# Antibody Fv designs against EthD

The target was the ethyl tert-butyl ether degradation protein EthD from a Rhodobiaceae bacterium.

Target sequence: MIKLSFCLTRKSHLSRSEFQDYWINKHAPLVKSVSKDLKILKYDQIHCQNFDYLDTLRRARVPEGDFPHDYDGIAELYWGSWNIFKNINNEKKSRDAARLLWEDESKFINFHKSPQMFSNIKEIF

Starting Fv, numbered sequentially along each chain: VH: EVQLVESGGGLVQPGGSLRLSCAASGFTISNYAMHWVRQAPGKGLEWVASIDLKEGTTSYADSVKGRFTISADTSKNTAYLQMNSLRAEDTAVYYCARGEVGLFDYWGQGTLVTVSS VL: DIQMTQSPSSLSASVGDRVTITCRASQSIGNDLAWYQQKPGKAPKLLIYSARILQSGVPSRFSGSRSGTDFTLTISSLQPEDFATYYCQQIYSGSYTFGQGTKVEIK

The two are predicted to dock like this:
């Protein structure tokens, strides 16, 4: 199983709540509607929250200077294998679905500050 | 069908007040940001104010801060612009627009406000 | 506030012409720029968002591009329905500044 993690930074004109509301209420249904065409097995939205104590945890590890870049959310998408993923673009309907998603993402995500990464999962417990 | 219908425009003297209304249909305004954009006769577009009803947050152009107040009544699916201390330079067609993440994808027909002695 | 400077203020063109309109931001705004079309007596219509992405239902003769803080709207082959005023808008900040507009007139 292969996972794509997309660490999301909101566009500068949006509050976190505006970003997260669009993401769950507008973008998520769109992902669901094309998930079969893109062979997505699972889609999680991790909504970052401003809980107290976070700055204390961060300062313990970063004693001085600015903290690392904050994200507003993390999208996690799962495919059965790398072979399945790399063959997605073989069909026009799959290419059209991918374009639909990235066009919608461009409305609310700052792509330049939103890294993506593929990973293998190592479950510890 | 998404529709926005502005009302409340008219003739007012300098220093007067008006309240504009934007009745929305085809969607629930609490799921969007609502905006007012104005256009003086023969001039360009100027953003005036925005409200995000989920956040309860408002924002204003510098030219109207302290004089104008954007609000909404979700039970009536209607946004409002209270305009006080009106000046001649506030003369414009006032458009209501629906915002989707800062993009103004639907606009009303506009309502004319004339500030003149 | 972010200033948006459009050029030209107006232009005359014939049906079939290639038309180019430029918008410059006073600071970096990334791709956070939209283009609107407005016909006389009508409300504006969203054409392009994120500098280059066409809104649904907008003809493919419209295109957008970016080079740094310079943004371009291009109409590849002008049609009779394209004679209008065009506005750029930054959406990088919550002030949503518009350019002053470019009027495209029939020659």

All structures and binding changes were predicted by computation, not measured.

## Design 1: heavy Asp52Arg, light Asp32Glu and Ser50Leu

Heavy Asp52 lay near the like-charged target Glu18. Light Asp32 formed a salt bridge with target Lys11, and light Ser50 hydrogen-bonded to the target Ser106 backbone. The model indicated severely impaired binding. No reliable pose emerged, so the cause remained unclear.

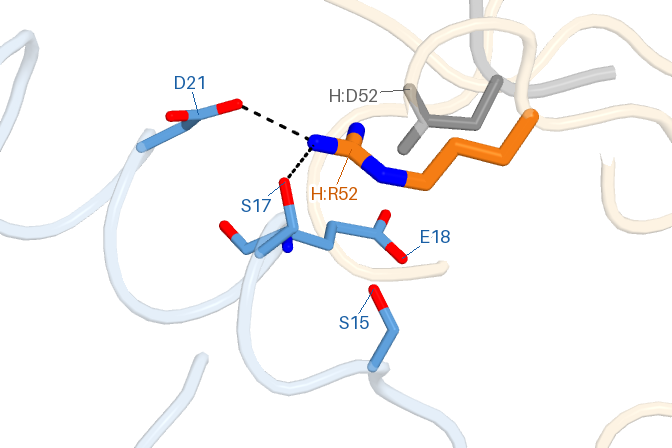
Heavy Asp52Arg near target Ser15, Ser17, Glu18 and Asp21, with the old side chain gray, the new one orange and target residues blue. Each close-up shows one of several predicted models, with close polar atoms joined by dashes; the text counts only contacts that most of the models share.

## Design 2: heavy Leu103Met, light Tyr92Ser

Heavy Leu103 rested against target Lys107, and light Tyr92 made a backbone hydrogen bond with target Ser12. Against the incumbent, still the starting Fv, the computed outcome was strongly negative. The variant could not be placed confidently, leaving no contacts to explain the loss.

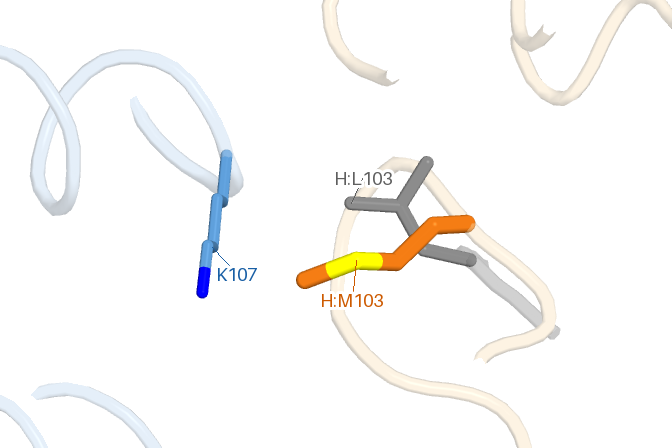
Heavy Leu103Met beside target Lys107, with the variant overlaid on the earlier pose.

## Design 3: heavy Asp52Asn, light Ser93Asp

Heavy Asp52 faced target Glu18, while light Ser93 grazed target His13. This binder was predicted to stick more tightly, and both substitutions were carried forward. The pose shifted: heavy Asn52 packed against and hydrogen-bonded to target Glu18, and light Asp93 made no stable contact. Replacing a repelling carboxylate with a hydrogen-bond donor plausibly helped, though neither substitution was tested alone.

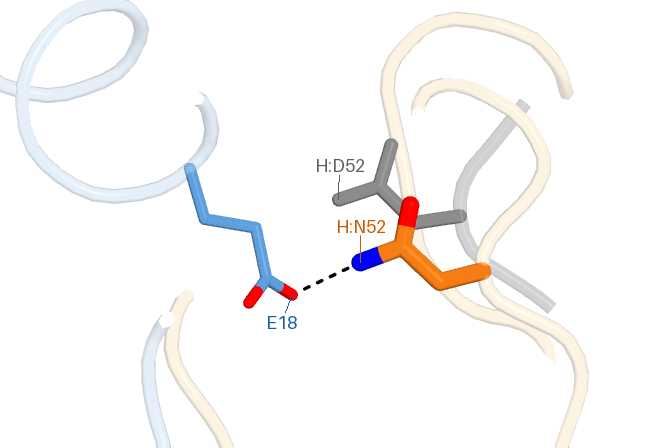
Heavy Asp52Asn beside target Glu18.

## Design 4: heavy Val101Ala, light Ile53Leu

Heavy Val101, in CDR-H3, nestled among target Leu14, Tyr22, Lys107 and Phe108 and made a backbone hydrogen bond with target His13. Light Ile53 lay against target Trp102 and Glu103. By the model's account, the pair likely diminished binding greatly. The pose was uncertain, but alanine may have underfilled a largely hydrophobic site.

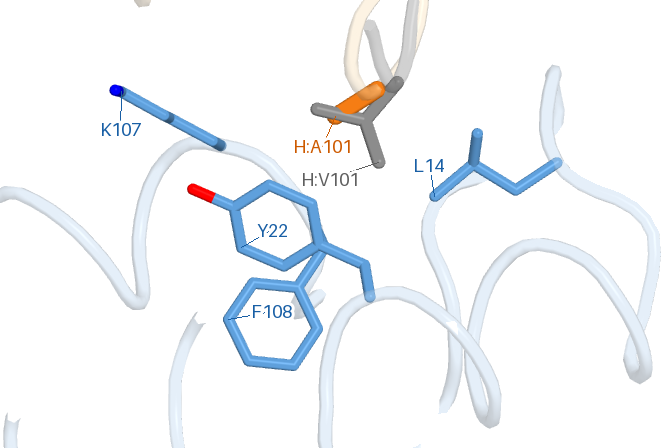
Heavy Val101Ala among target Leu14, Tyr22, Lys107 and Phe108.

## Design 5: light Ser50His and Ile53Lys

In CDR-L2, light Ser50 bonded to the target Ser106 backbone, and light Ile53 covered target Trp102 and Glu103. The predicted change in binding was a large decrease. No dependable pose resulted, so crowding by histidine and lost nonpolar packing were only possibilities.

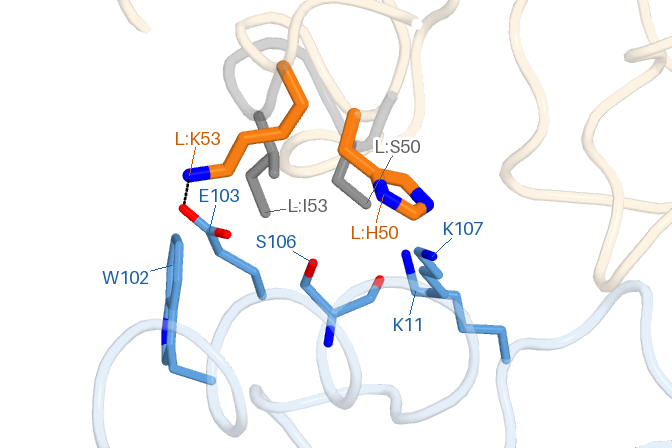
Light Ser50His and Ile53Lys near target Lys11, Trp102, Glu103, Ser106 and Lys107.

## Design 6: heavy Glu100Asp, light Tyr49Leu

Heavy Glu100 leaned on target Tyr22 and paired with target Lys26. Light framework Tyr49 lay against target Lys107 and hydrogen-bonded to the target Glu103 backbone. With these substitutions, modelled binding was far worse. Heavy Asp100 kept its contacts. Light Leu49 kept the packing but lost the hydrogen bond, while light Ser50 gained one to target Ser106. These modest changes did not fully explain the drop.

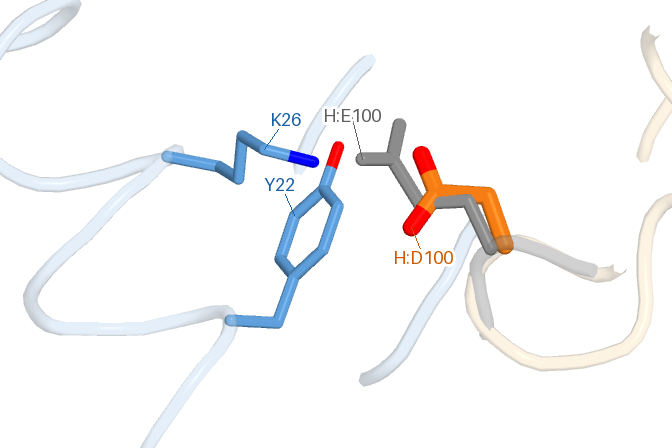
Heavy Glu100Asp beside target Tyr22 and Lys26.

## Design 7: heavy Tyr32Phe and Glu55Trp, light Ser50Met

Each original residue hydrogen-bonded to the target: heavy Tyr32 to Lys26, heavy Glu55 to Ser15, and light Ser50 to the Ser106 backbone. The model reported impaired binding. Heavy Phe32 lost steady contact, heavy Trp55 lay across target Ser17, Glu18 and Asp21, and light Met50 met target Lys11 and Ser106. Light Tyr49 lost its bond to target Glu103, and light Ile91 its packing on target His13. Nonpolar bulk apparently substituted poorly for polar contacts.

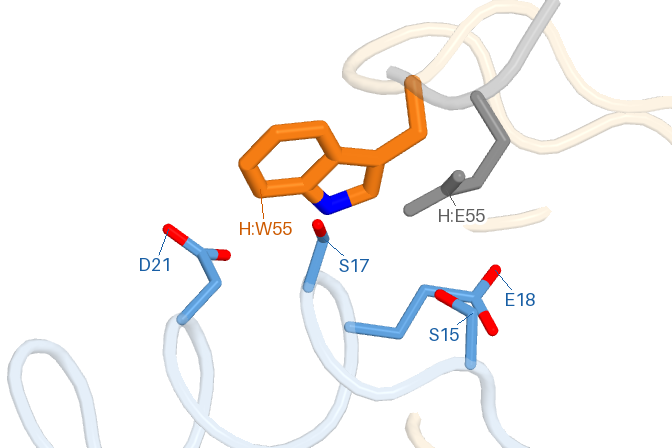
Heavy Glu55Trp near target Ser15, Ser17, Glu18 and Asp21.

## Design 8: heavy Glu55Thr, light Asp32Glu and Ser50Asn

Heavy Glu55 bonded to target Ser15, light Asp32 paired with target Lys11, and light Ser50 bonded to target Ser106. Relative to the incumbent, the computed outcome was negative. Heavy Thr55 only brushed target Ser17. Light Glu32 traded the salt bridge for packing on target Lys11 and hydrogen bonds to target Ser12 and His13. Light Asn50 bonded to target Lys11 and rested on target Ser106. The new bonds seemingly failed to repay those lost.

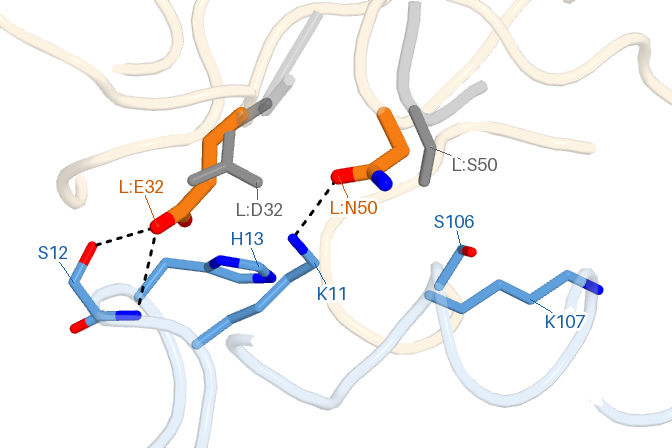
Light Asp32Glu and Ser50Asn near target Lys11, Ser12, His13, Ser106 and Lys107.

## Design 9: heavy Leu53Val and Gly99Arg, light Gly30Tyr

None of the original residues touched the target steadily. The variant was expected to hold on more tightly and became the incumbent. Heavy Arg99 packed against target His13 and formed a salt bridge with target Glu18, light Tyr30 reached target His112, and heavy Val53 stayed uninvolved.

Elsewhere, heavy Gly102 and light Ser50 gained bonds to target Lys107 and Ser106, respectively, and light Tyr96 met target His13. Heavy Asn52 and Lys54 lost packing, and light Tyr49 its hydrogen bond. Side chains reaching the target from former glycine positions probably outweighed those losses.

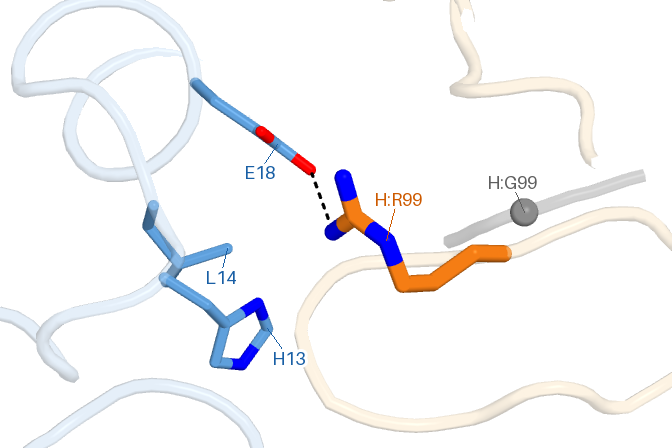
Heavy Gly99Arg near target His13, Leu14 and Glu18.

## Design 10: heavy Arg99Val, light Ile53Val

Heavy Arg99 engaged target His13 and Glu18, and light Ile53 covered target Trp102 and Glu103. The model suggested diminished binding. Light Val53 kept its contacts, but heavy Val99 made no steady ones. Heavy Gly102 and light Tyr96 lost their recent gains, although heavy Asn52 regained its packing. Losing arginine's reach and charge was the likelier cause.

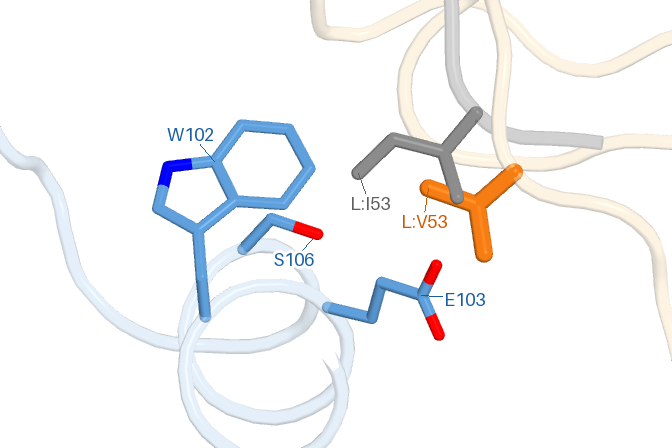
Light Ile53Val near target Trp102, Glu103 and Ser106.

## Design 11: heavy Tyr32Trp, light Ile91Glu

Heavy Tyr32 bonded to target Lys26, while light Ile91 both packed against target His13 and made a backbone hydrogen bond with it. Predicted binding showed a steep decrease. Heavy Trp32 scarcely reached target Lys26, and light Glu91 kept only the backbone bond. Added contacts from heavy Asn52 and Glu55 apparently could not offset losing a hydroxyl and putting charge at a packing position.

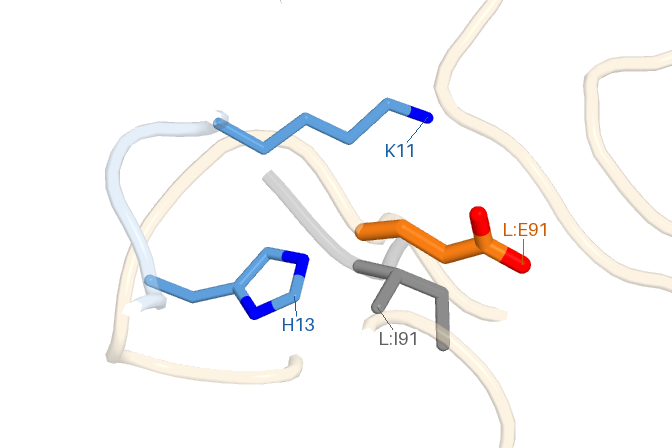
Light Ile91Glu near target Lys11 and His13.

## Design 12: heavy Arg99Pro and Leu103Asn

Heavy Arg99 contacted target His13 and Glu18, and heavy Leu103 lay against target Lys107. Under this pair, computed binding was much worse. No trustworthy pose was found. Proline could not form the salt bridge and may also have distorted CDR-H3.

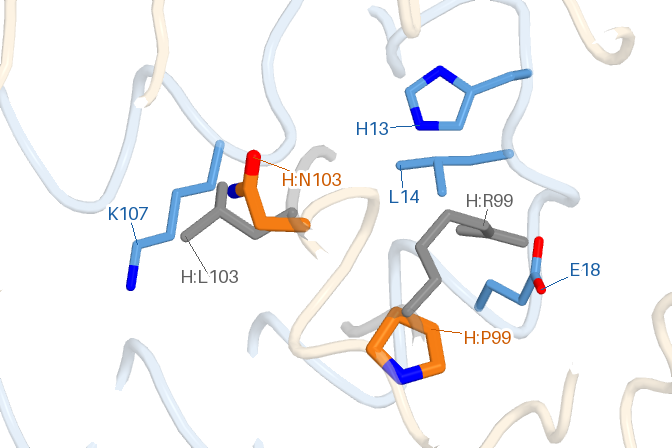
Heavy Arg99Pro and Leu103Asn near target His13, Leu14, Glu18 and Lys107.

## Design 13: heavy Gly102Ala and Asp105Gln

Heavy Gly102 shared a backbone-to-backbone hydrogen bond with target Lys107, while heavy Asp105 had no steady contact. The model indicated improved binding, and both substitutions entered the incumbent. Heavy Ala102 kept the bond and added packing against target Lys11 and Lys107. Its methyl group probably filled a small gap, although heavy Gln105, still out of contact, could have contributed indirectly.

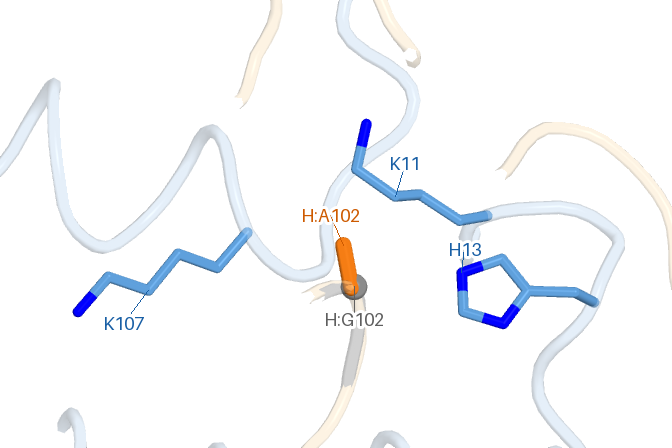
Heavy Gly102Ala near target Lys11, His13 and Lys107.

## Design 14: heavy Glu55Lys, light Arg52Lys

Heavy Glu55 bonded to target Ser15, and light Arg52 rested on target Trp102. The computed comparison with the incumbent was negative. Heavy Lys55 merely skimmed target Ser17, light Lys52 barely reached target Trp102, and heavy Asn52 lost its bond to target Glu18. Lysine probably replaced neither glutamate's hydrogen-bond acceptor nor arginine's flat packing surface.

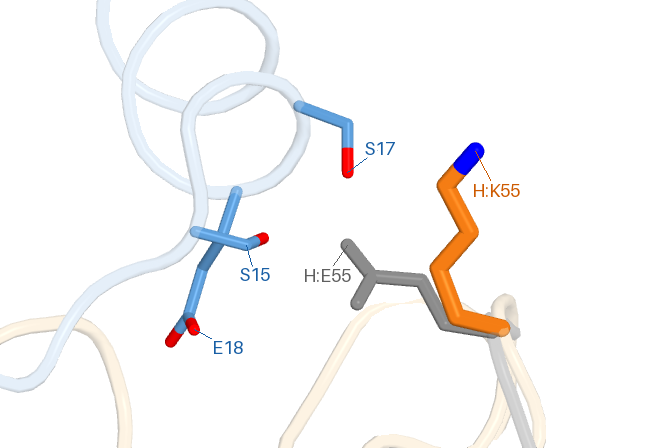
Heavy Glu55Lys near target Ser15, Ser17 and Glu18.

## Design 15: heavy Thr57Ser, light Ser50Ala

Heavy Thr57 had no stable contact, whereas light Ser50 hydrogen-bonded to target Ser106. The variant was predicted to stick about as well as before, and the incumbent stayed. Heavy Ser57 remained uninvolved, and light Ala50 packed against target Ser106 without bonding. Light Tyr49 regained its bond to target Glu103. At target His13, heavy Val101 and light Tyr92 gained backbone bonds as light Tyr96 lost its hydrogen bond. Small size seemed more important than the hydroxyl at light position 50.

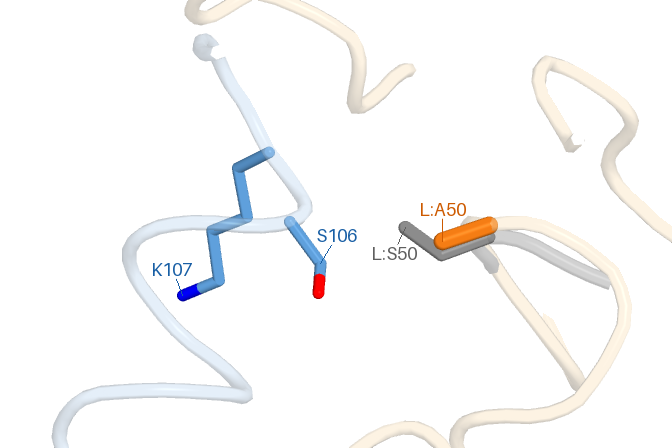
Light Ser50Ala near target Ser106 and Lys107.

## Design 16: light Tyr30Phe and Tyr92Gly

Light Tyr30 lay against target His112, and light Tyr92 made a backbone bond with target Ser12. According to the model, these substitutions likely weakened binding. Both contacts survived, while a hydrogen bond to target His13 passed from light Tyr96 to the heavy Val101 backbone. The contacts offered no clear explanation, though glycine may have loosened CDR-L3.

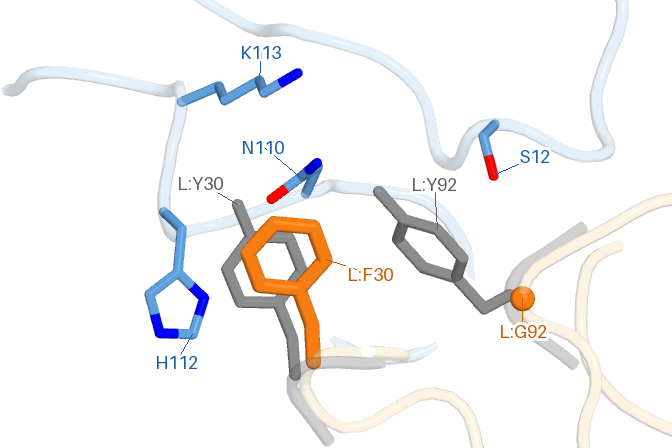
Light Tyr30Phe and Tyr92Gly near target Ser12, Asn110, His112 and Lys113.

## Design 17: heavy Tyr32Gln, light Tyr30Thr

Heavy Tyr32 bonded to target Lys26, and light Tyr30 packed against target His112. The predicted effect on binding was a decrease. Light Thr30 kept its contact, but heavy Gln32 had no steady one, and heavy Asn52 lost its bond to target Glu18. As with phenylalanine and tryptophan at heavy position 32, the missing bond to target Lys26 was a plausible cause.

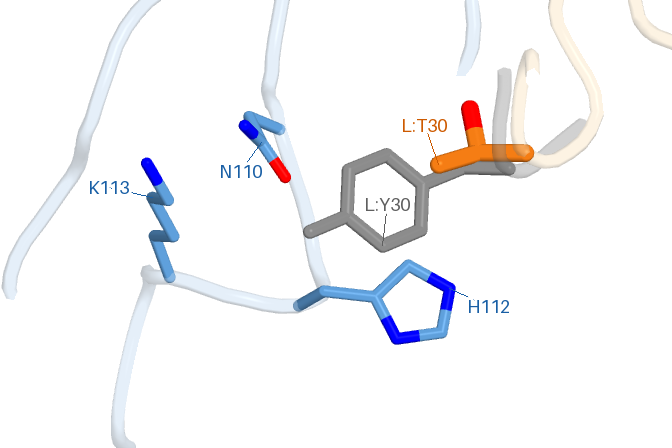
Light Tyr30Thr near target Asn110, His112 and Lys113.

## The final design and what EthD wants

Design 13 was the best overall, with a confidently modelled interface and far better predicted binding than the start. It carried heavy Asp52Asn, Leu53Val, Gly99Arg, Gly102Ala and Asp105Gln, plus light Gly30Tyr and Ser93Asp.

Final sequence: VH: EVQLVESGGGLVQPGGSLRLSCAASGFTISNYAMHWVRQAPGKGLEWVASINVKEGTTSYADSVKGRFTISADTSKNTAYLQMNSLRAEDTAVYYCARREVALFQYWGQGTLVTVSS VL: DIQMTQSPSSLSASVGDRVTITCRASQSIYNDLAWYQQKPGKAPKLLIYSARILQSGVPSRFSGSRSGTDFTLTISSLQPEDFATYYCQQIYDGSYTFGQGTKVEIK

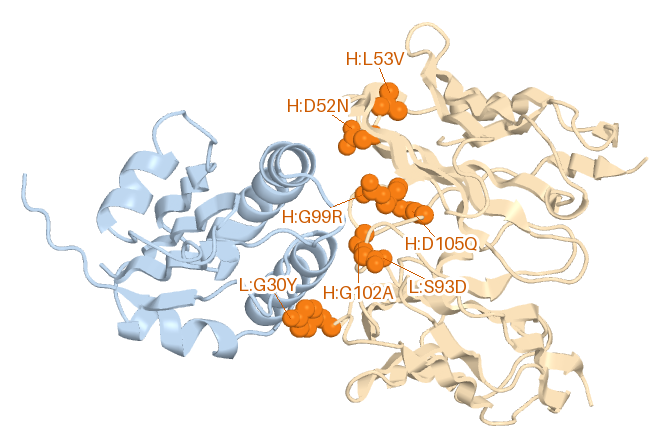
The whole final complex, with the target pale blue, the binder pale orange and side chains that differ from the start as orange spheres.

Substitutions always came in groups, so individual preferences remained inferences. In CDR-H3, the predictions favored heavy Arg99 against target His13 and Glu18, acidic Glu100 at target Lys26, and nonpolar Val101, Ala102 and Leu103 around target Lys107, with the valine also meeting target Leu14, Tyr22 and Phe108. Nearby, they favored hydrogen bonds from heavy Tyr32, Asn52 and Glu55 to target Lys26, Glu18 and Ser15, respectively. Heavy Lys54, never varied, paired with target Asp21.

On the light chain, they favored Asp32 opposite target Lys11, a small residue at position 50, and tyrosines at positions 30, 49 and 92. Light Arg52 and Ile53 supplied packing at target Trp102, as light Ile91 and Tyr96 did at target His13.

The predictions argued against an acid facing target Glu18, bulk at light position 50, charge at light positions 53 and 91, shrinking heavy Arg99 or Val101, and replacing heavy Tyr32 or Glu55.